How can a protein cover an exposed hydrophobic patch when acidic side chains crowd its edges? The patch suits nonpolar partners, while the carboxylates need water, hydrogen bonds or positive charge. A nanobody meets this problem on a largely helical face of its target, a response regulatory domain-containing protein. However plausible, the structures and binding effects described here are computed, not measured.

Target sequence: MRKILAVDDDKDILEVLQFILEDSGYQVDTLSDGHQLFECLNNSLPDLILMDIMLNGLDGRDLCKNVKLNIKTHSIPVIMISASHTISDVLKQDCAPDDFLAKPFDINILLNKIQRQFAA

Starting nanobody: QVQLVESGGGSVQAGGSLRLSCAASGVTLSEVVVGWFRQAPGKQREFVAAIARYRGRTYYADSVKGRFTITRDNAKNTMYLQMDSLKPEDTAVYYCNAYYKGESGRKDTYWGQGTQVTVSS

Modelled complex:
Amino acid sequence: MRKILAVDDDKDILEVLQFILEDSGYQVDTLSDGHQLFECLNNSLPDLILMDIMLNGLDGRDLCKNVKLNIKTHSIPVIMISASHTISDVLKQDCAPDDFLAKPFDINILLNKIQRQFAA
Amino acid sequence: QVQLVESGGGSVQAGGSLRLSCAASGVTLSEVVVGWFRQAPGKQREFVAAIARYRGRTYYADSVKGRFTITRDNAKNTMYLQMDSLKPEDTAVYYCNAYYKGESGRKDTYWGQGTQVTVSS
């Protein structure tokens, strides 16, 4: 069973993601405080990370960069989620995420992007 | 013991409306994530709508957004799905579902038996 870590400061979004993705056969863990990301990763490595860019007091792009620079985590796919026009800039940066999803997001597009990461 | 009982399914012409109900016992719907999934013959079960626990926000699959409305009546411990402007592609068995994370961190999901919705052109 593939494990997904969802990182977003909106607890309602996290629980709805669990509700939807667990029905699709994934194990879903959530994190509402991005400061705890690397402690969480040290305890258990997911097979994919869903990460919001706007994390209360943090920038998810910086967290994604740190995931990609870390020897233990760099191979974990990261899909960034954002409500902004910065999508193209995020995909061009060093240590870019593996994919990007605009808010508000289409549930079917999310599922397809996750499936593509596991097929690759 | 958690029980979810759906009702309100049936047959309707395209463009018509139906209202599904999900009566719950053994769980308080305002303390969990509740929602609807559907499964058409030969297809995978798909998400339809949900009500989140903390702020009660509603979420919809894009295919039903603007046509379906999910609500919760806390006094009756019952969830509803109002389905308007129904299309033949909405034909499916509709299941209510409750998702709960207990005090120990244990995650549980509970399903109703399902109710058939048939939309004819």
């Amino acid at each position: 069973m593939r494990k997904i870590l969802a990182v977003d400061d909106d607890k309602d979004i996290l629980e709805v993601l669990q509700f939807i993705l667990e029905d699709s056969g994934y194990q879903v863990d959530t994190l509402s405080d991005g400061h705890q990301l690397f402690e969480c990763l040290n305890n258990s490595l997911p097979d994919l990370i869903l990460m919001d860019i706007m994390l209360n007091g943090l920038d998810g792009r910086d967290l994604c960069k740190n995931v990609k620079l870390n020897i233990k985590t760099h191979s974990i796919p990261v899909i960034m989620i954002s409500a902004s026009h910065t999508i193209s800039d995020v995909l061009k940066q060093d240590c870019a995420p593996d994919d990007f999803l605009a808010k508000p997001f289409d549930i079917n597009i999310l599922l397809n992007k996750i499936q593509r990461q596991f097929a690759a | 013991q958690v029980q979810l009982v759906e009702s309100g399914g049936g047959s309707v012409q395209a463009g018509g409306s139906l209202r599904l109900s999900c009566a719950a016992s053994g769980v308080t719907l305002s303390e969990v994530v509740v929602g609807w999934f559907r499964q058409a013959p030969g297809k995978q079960r798909e998400f339809v709508a949900a009500i989140a626990r903390y702020r009660g926000r509603t979420y919809y699959a894009d295919s039903v957004k603007g046509r379906f409305t999910i609500t919760r009546d806390n006094a009756k411990n019952t969830m509803y799905l109002q389905m308007d402007s129904l299309k033949p592609e909405d034909t499916a068995v509709y299941y209510c579902n409750a998702y709960y994370k207990g005090e120990s961190g244990r995650k549980d999901t509970y399903w109703g038996q399902g109710t058939q919705v048939t939309v004819s052109s």

Numbering runs sequentially along each chain, not by an antibody scheme. The target's patch comprises Ile13, Val16, Phe19, Ile20 and Ile107, bordered by Asp10, Asp12, Glu15, Glu22 and Asp23. All mutations are in the binder, and each candidate is compared with its parent, the best design so far.

## Candidate 1

Does Y99M reduce the binder's affinity? No, predicted affinity increases, and this becomes the parent. In CDR3, Tyr99 lies against target Gln18 and Phe19. Methionine keeps both contacts and reaches target Glu15, suggesting that a flexible, nonpolar chain follows this helix better than a rigid ring.

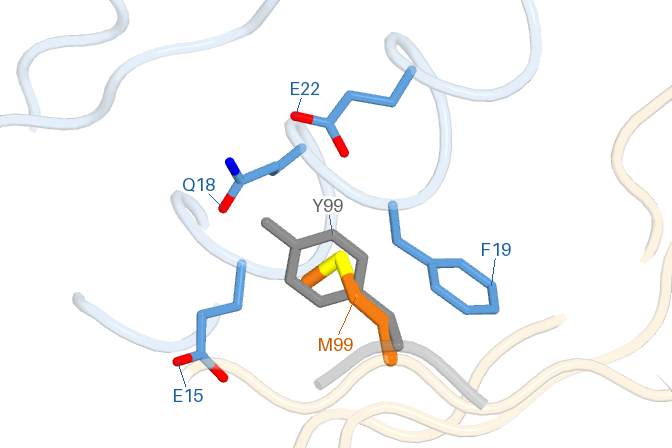
Y99M near target Glu15, Gln18, Phe19 and Glu22, with the old side chain gray, the new orange and target residues blue. These views use one predicted model apiece and draw its polar contacts as dashes; the text goes by what most predictions agree on, which may be fewer bonds.

## Candidate 2

Is V33I with N97Y bad news for binding? Yes, predicted binding suffers, so the parent stays. In CDR1, Ile33 adds target Val16 to valine's contacts with Glu15 and Phe19. In CDR3, Tyr97 meets target Phe19, as asparagine does. These contacts do not explain the loss, and neither mutation can be blamed alone.

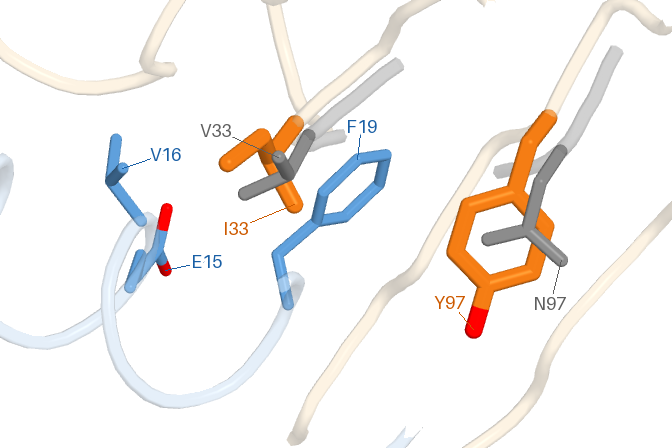
V33I and N97Y near target Glu15, Val16 and Phe19.

## Candidate 3

Is R57D with M99V enhancing, neutral or detrimental? Strongly detrimental, by prediction, and both are dropped. In CDR2, Arg57's salt bridge to target Asp10 gives way to a carboxylate beside target Asp12. The short Val99 retains target Phe19 but loses Glu15 and Gln18. Repulsion and lost packing may both contribute.

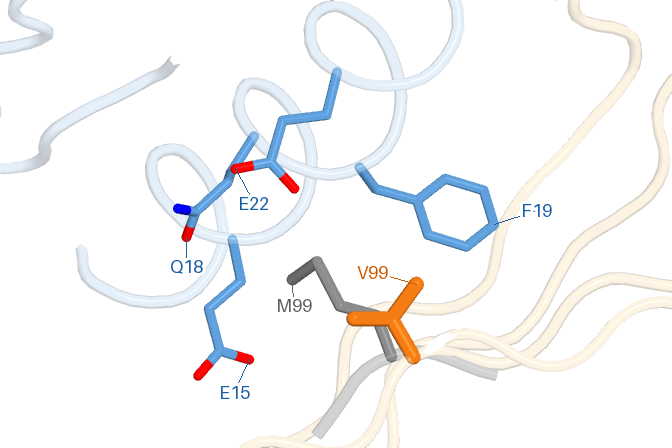
M99V near target Glu15, Gln18, Phe19 and Glu22.

## Candidate 4

Would R55W with M99L help or hurt the interaction? It is predicted to hurt, and the parent stands. In CDR2, Trp55 keeps the backbone hydrogen bond to target Asp12 and also rests against that residue, but removes a positive charge from an acidic neighborhood. Leu99 holds target Gln18 and Phe19 without reaching Glu15. Either mutation could be responsible.

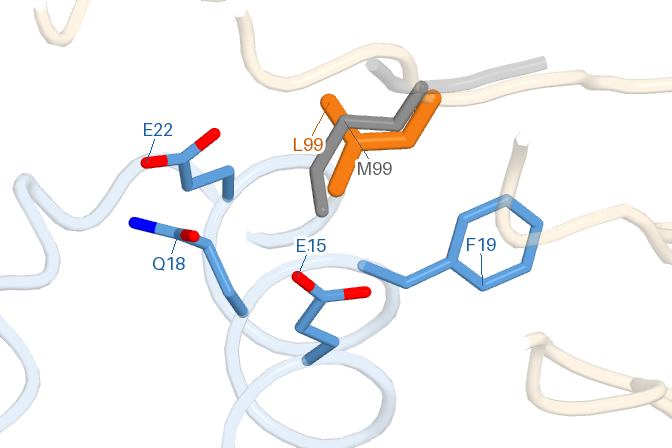
M99L near target Glu15, Gln18, Phe19 and Glu22.

## Candidate 5

Does R53S reduce affinity? No, computed affinity seems steady, and the parent is kept. This CDR2 position trades its salt bridge with target Glu15 for backbone and side-chain hydrogen bonds to the same residue, apparently an even exchange. Binder Met99 also loses touch with Glu15, so that contact seems dispensable.

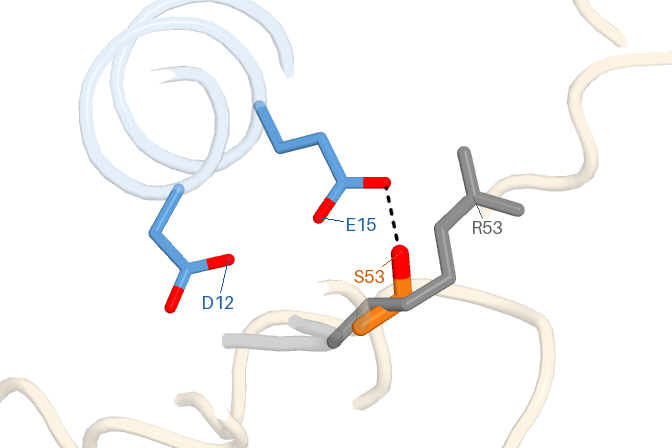
R53S near target Asp12 and Glu15.

## Candidate 6

Is Y59I bad news for binding? Yes, modelled binding weakens, and the mutation is dropped. At this CDR2 position both side chains touch target Val16. Elsewhere, binder Arg57 gains target Ile13 and binder Met99 loses target Glu15. The contacts offer no clear cause, though a flat ring may cover the patch better than a branched chain.

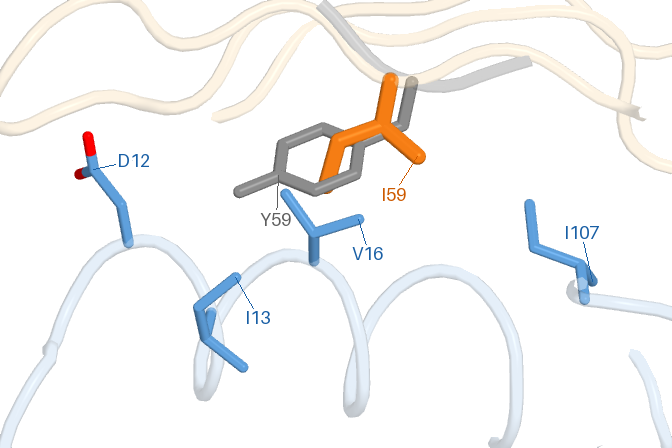
Y59I near target Asp12, Ile13, Val16 and Ile107.

## Candidate 7

How should G35R with Y59E be classed: enhancing, neutral or detrimental? Severely detrimental in the prediction, so neither is kept. In the parent, CDR1's Gly35 just grazes target Phe19 and Tyr59 covers target Val16. The candidate cannot be placed reliably on the target, perhaps because both mutations bring charge to nonpolar surface.

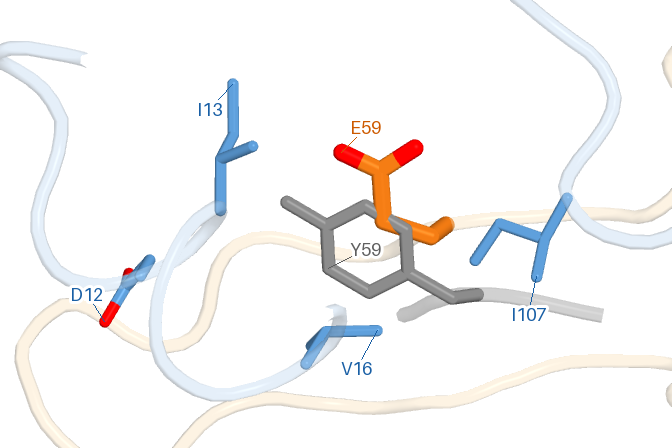
Y59E with target Asp12, Ile13, Val16 and Ile107.

## Candidate 8

Would Y54M help or hurt? It hurts predicted binding badly and is discarded. In CDR2, Tyr54 spreads across target Lys11, Asp12 and Glu15 and hydrogen-bonds to Glu15. Methionine retains only the packing and backbone hydrogen bond at Asp12. A slender chain apparently cannot replace the ring's broad face.

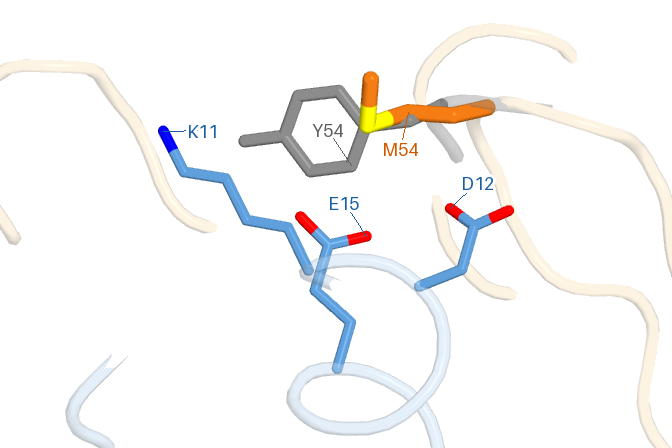
Y54M near target Lys11, Asp12 and Glu15.

## Candidate 9

Does Y54H reduce affinity? Yes, predicted affinity decreases, and Tyr54 stays. Histidine preserves the packing against target Lys11 and Glu15 and the hydrogen bonds to Asp12 and Glu15, but no longer lies against Asp12. Its ring probably explains why it costs less than methionine, although it is smaller and more polar than tyrosine's.

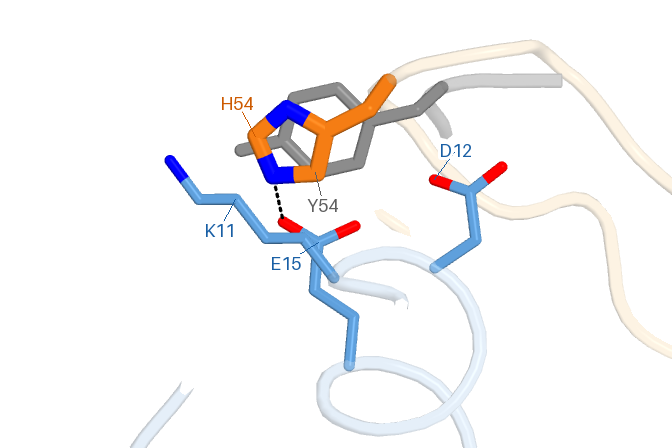
Y54H near target Lys11, Asp12 and Glu15.

## Candidate 10

Is Y59R bad news for binding? Yes, computed binding suffers greatly, and the parent stands. Tyr59 rests on target Val16, whereas arginine yields no dependable bound structure. Positive charge might seem to suit an acidic target, but this position faces a hydrophobic spot, where stripping water from a charged group is probably costly.

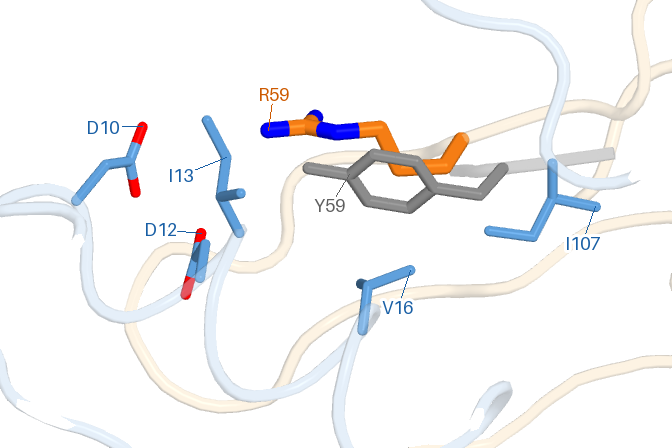
Y59R with target Asp10, Asp12, Ile13, Val16 and Ile107.

## Candidate 11

Is R57S with Y59W enhancing, neutral or detrimental? Enhancing, by prediction, and both enter the parent. Ser57 gives up the salt bridge to target Asp10 for a hydrogen bond to Asp12. Trp59 extends from target Val16 to Ile13 and Phe105. Wider nonpolar coverage and a compact hydrogen-bond donor are both plausible benefits, but their shares are unknown.

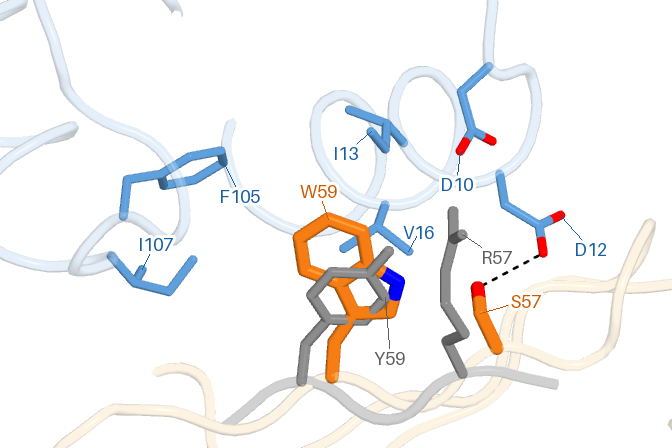
R57S and Y59W near target Asp10, Asp12, Ile13, Val16 and Phe105.

## Candidate 12

Would R53E with S57Q help or hurt? The pair is expected to hurt and is dropped. Glu53 makes a backbone hydrogen bond to target Glu15, but replaces a salt bridge with neighboring negative charges. Gln57 loses serine's hydrogen bond and only skims target Asp10 and Asp12. Both changes may leave the acidic edge less well matched.

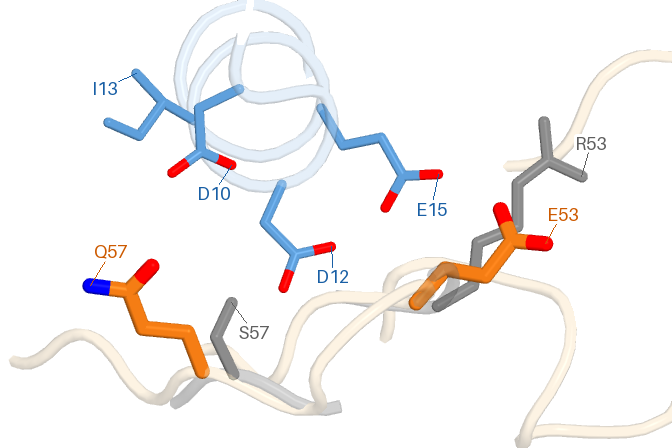
R53E and S57Q near target Asp10, Asp12, Ile13 and Glu15.

## Candidate 13

Does V33I with Y54R reduce affinity? Yes, predicted affinity falls sharply, and the parent stays. Ile33 again adds target Val16. Arg54 touches target Lys11 and Asp12 but loses Glu15 and the backbone hydrogen bond to Asp12, while binder Phe47 loses target Phe19. Earlier single mutations make the loss of Tyr54 the likelier cause.

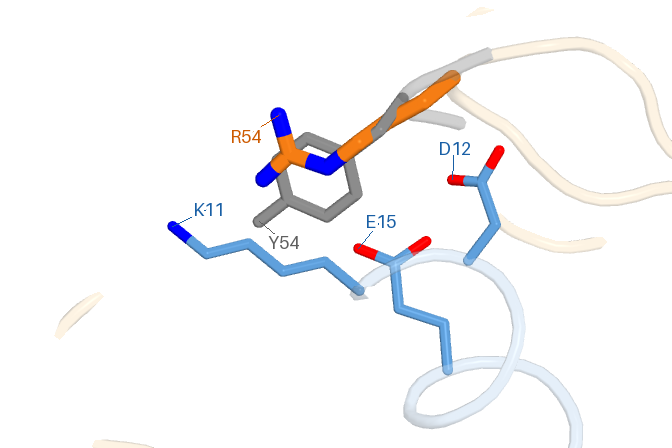
Y54R near target Lys11, Asp12 and Glu15.

## Candidate 14

Is A52Y with Y54D bad news? Yes, modelled binding suffers heavily, and neither is kept. In the parent, CDR2's Ala52 sits against target Asp12, and Tyr54 spans target Lys11, Asp12 and Glu15. No trustworthy complex emerges for the candidate, so crowding by Tyr52 and repulsion of Asp54 remain conjectures.

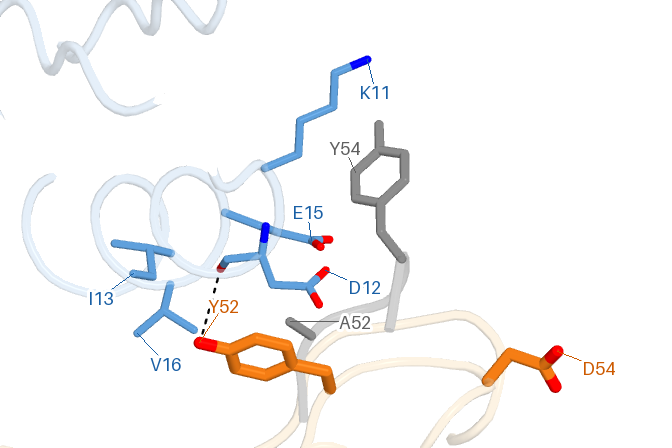
A52Y and Y54D with target Lys11, Asp12, Ile13, Glu15 and Val16.

## Candidate 15

Is the effect of Y54F with W59F enhancing, neutral or detrimental? About neutral in the prediction, so the parent remains. Phe54 keeps target Lys11, Glu15 and the backbone bond to Asp12. Like histidine it loses packing against Asp12, so that loss alone is unlikely to explain histidine's cost. Phe59 covers target Ile13 and Val16 but misses Phe105. Plain aromatic rings seem adequate at both positions.

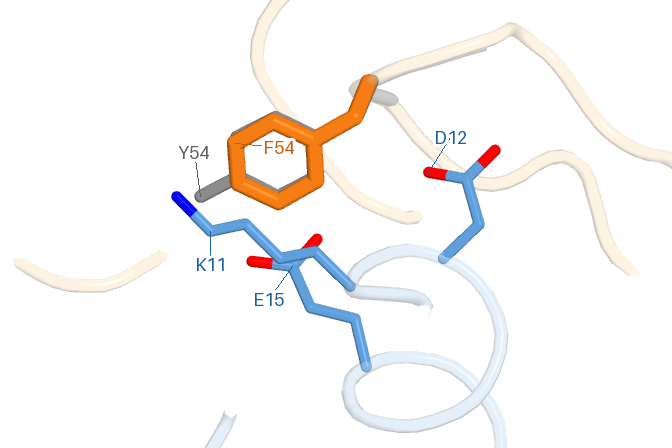
Y54F near target Lys11, Asp12 and Glu15.

## Candidate 16

Would V33I with R53S help or hurt? The pair is predicted to help and joins the parent. Ile33 adds target Val16, Ser53 replaces the salt bridge to target Glu15 with hydrogen bonds, and binder Gly56 gains a backbone hydrogen bond to target Asp12. R53S alone is neutral in an earlier parent, which hints at a packing benefit from Ile33, but the mutations may work together here.

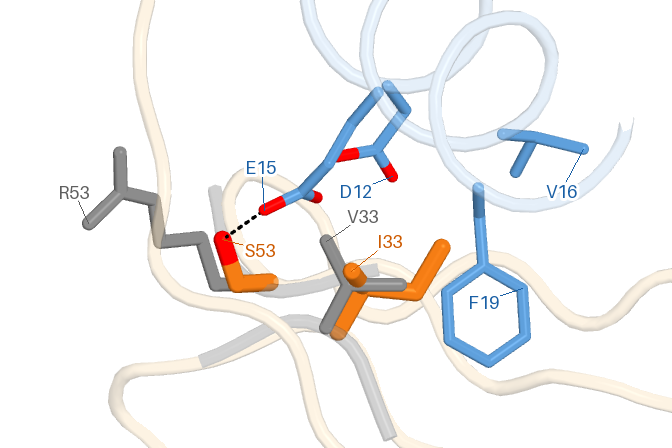
V33I and R53S near target Asp12, Glu15, Val16 and Phe19.

## Candidate 17

Does I33F reduce affinity? Yes, computed affinity drops steeply, and Ile33 stays. Phenylalanine still touches target Glu15, Val16 and Phe19, but the binder moves. Its Phe47 and Ala50 lose target Phe19, and its Met99 loses target Gln18. The ring appears too bulky, prying neighboring contacts apart.

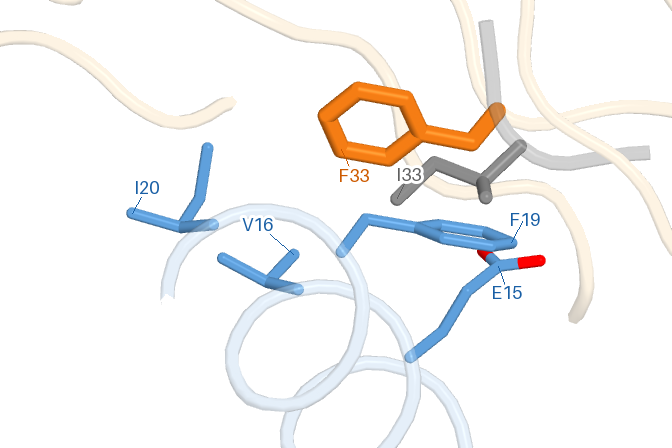
I33F near target Glu15, Val16, Phe19 and Ile20.

## Candidate 18

Is A52S with Y54R bad news for binding? Yes, predicted binding is much weaker, and both are dropped. Ser52 adds a hydrogen bond to target Asp12, but Arg54 scarcely reaches target Lys11, Asp12 and Glu15, which tyrosine covers. Binder Gly56 and Ser57 also lose their backbone bonds to Asp12. Removing the ring may unseat the loop, though Ser52 could contribute.

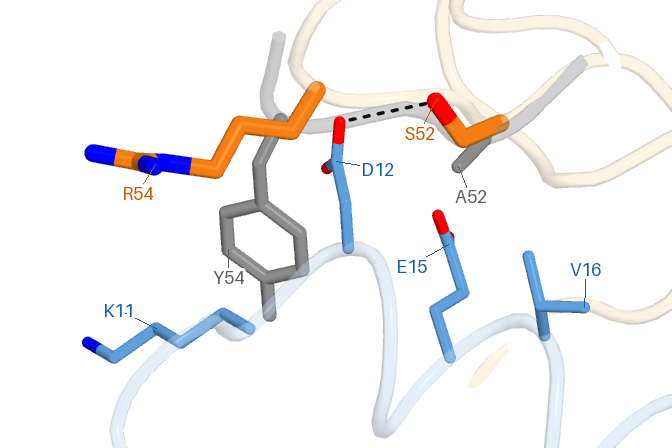
A52S and Y54R near target Lys11, Asp12, Glu15 and Val16.

## What the target wants

The best design is candidate 16, which carries V33I, R53S, R57S, Y59W and Y99M. It is predicted to bind far better than the starting nanobody, with a confidently modelled interface.

Final nanobody: QVQLVESGGGSVQAGGSLRLSCAASGVTLSEVIVGWFRQAPGKQREFVAAIASYRGSTWYADSVKGRFTITRDNAKNTMYLQMDSLKPEDTAVYYCNAMYKGESGRKDTYWGQGTQVTVSS

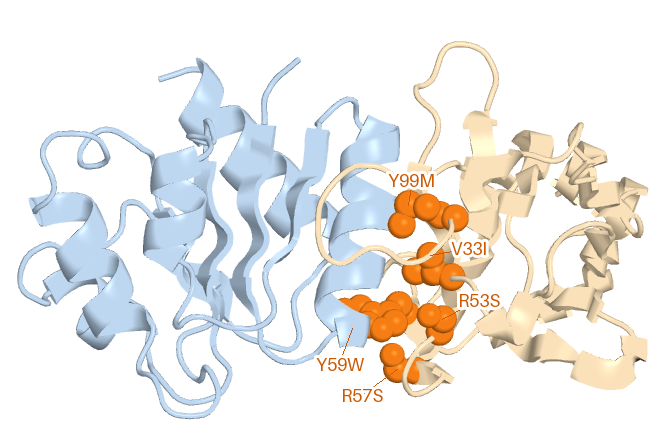
The final complex, with the target pale blue, the binder pale orange and side chains that differ from the start as orange spheres.

Over the hydrophobic patch, the predictions favor nonpolar side chains sized to fit: isoleucine at binder position 33, tryptophan or phenylalanine at 59 against target Ile13 and Val16, and methionine at 99 along target Gln18 and Phe19. Binder Phe37, Phe47 and Ala50 also surround target Phe19, and binder Arg45 pairs with target Asp23, though no candidate varies them.

At the acidic edge, the predictions favor tyrosine or phenylalanine at binder position 54, lying across target Lys11 and Glu15, while the CDR2 backbone hydrogen-bonds to target Asp12. Serines at binder positions 53 and 57 can supply hydrogen bonds in place of salt bridges.

The predictions disfavor losing the ring at 54, placing charge at 59 and enlarging 33 to phenylalanine. On the weaker evidence of paired mutations, they also favor keeping acidic side chains out of binder positions 53, 54 and 57, which face the target's own carboxylates.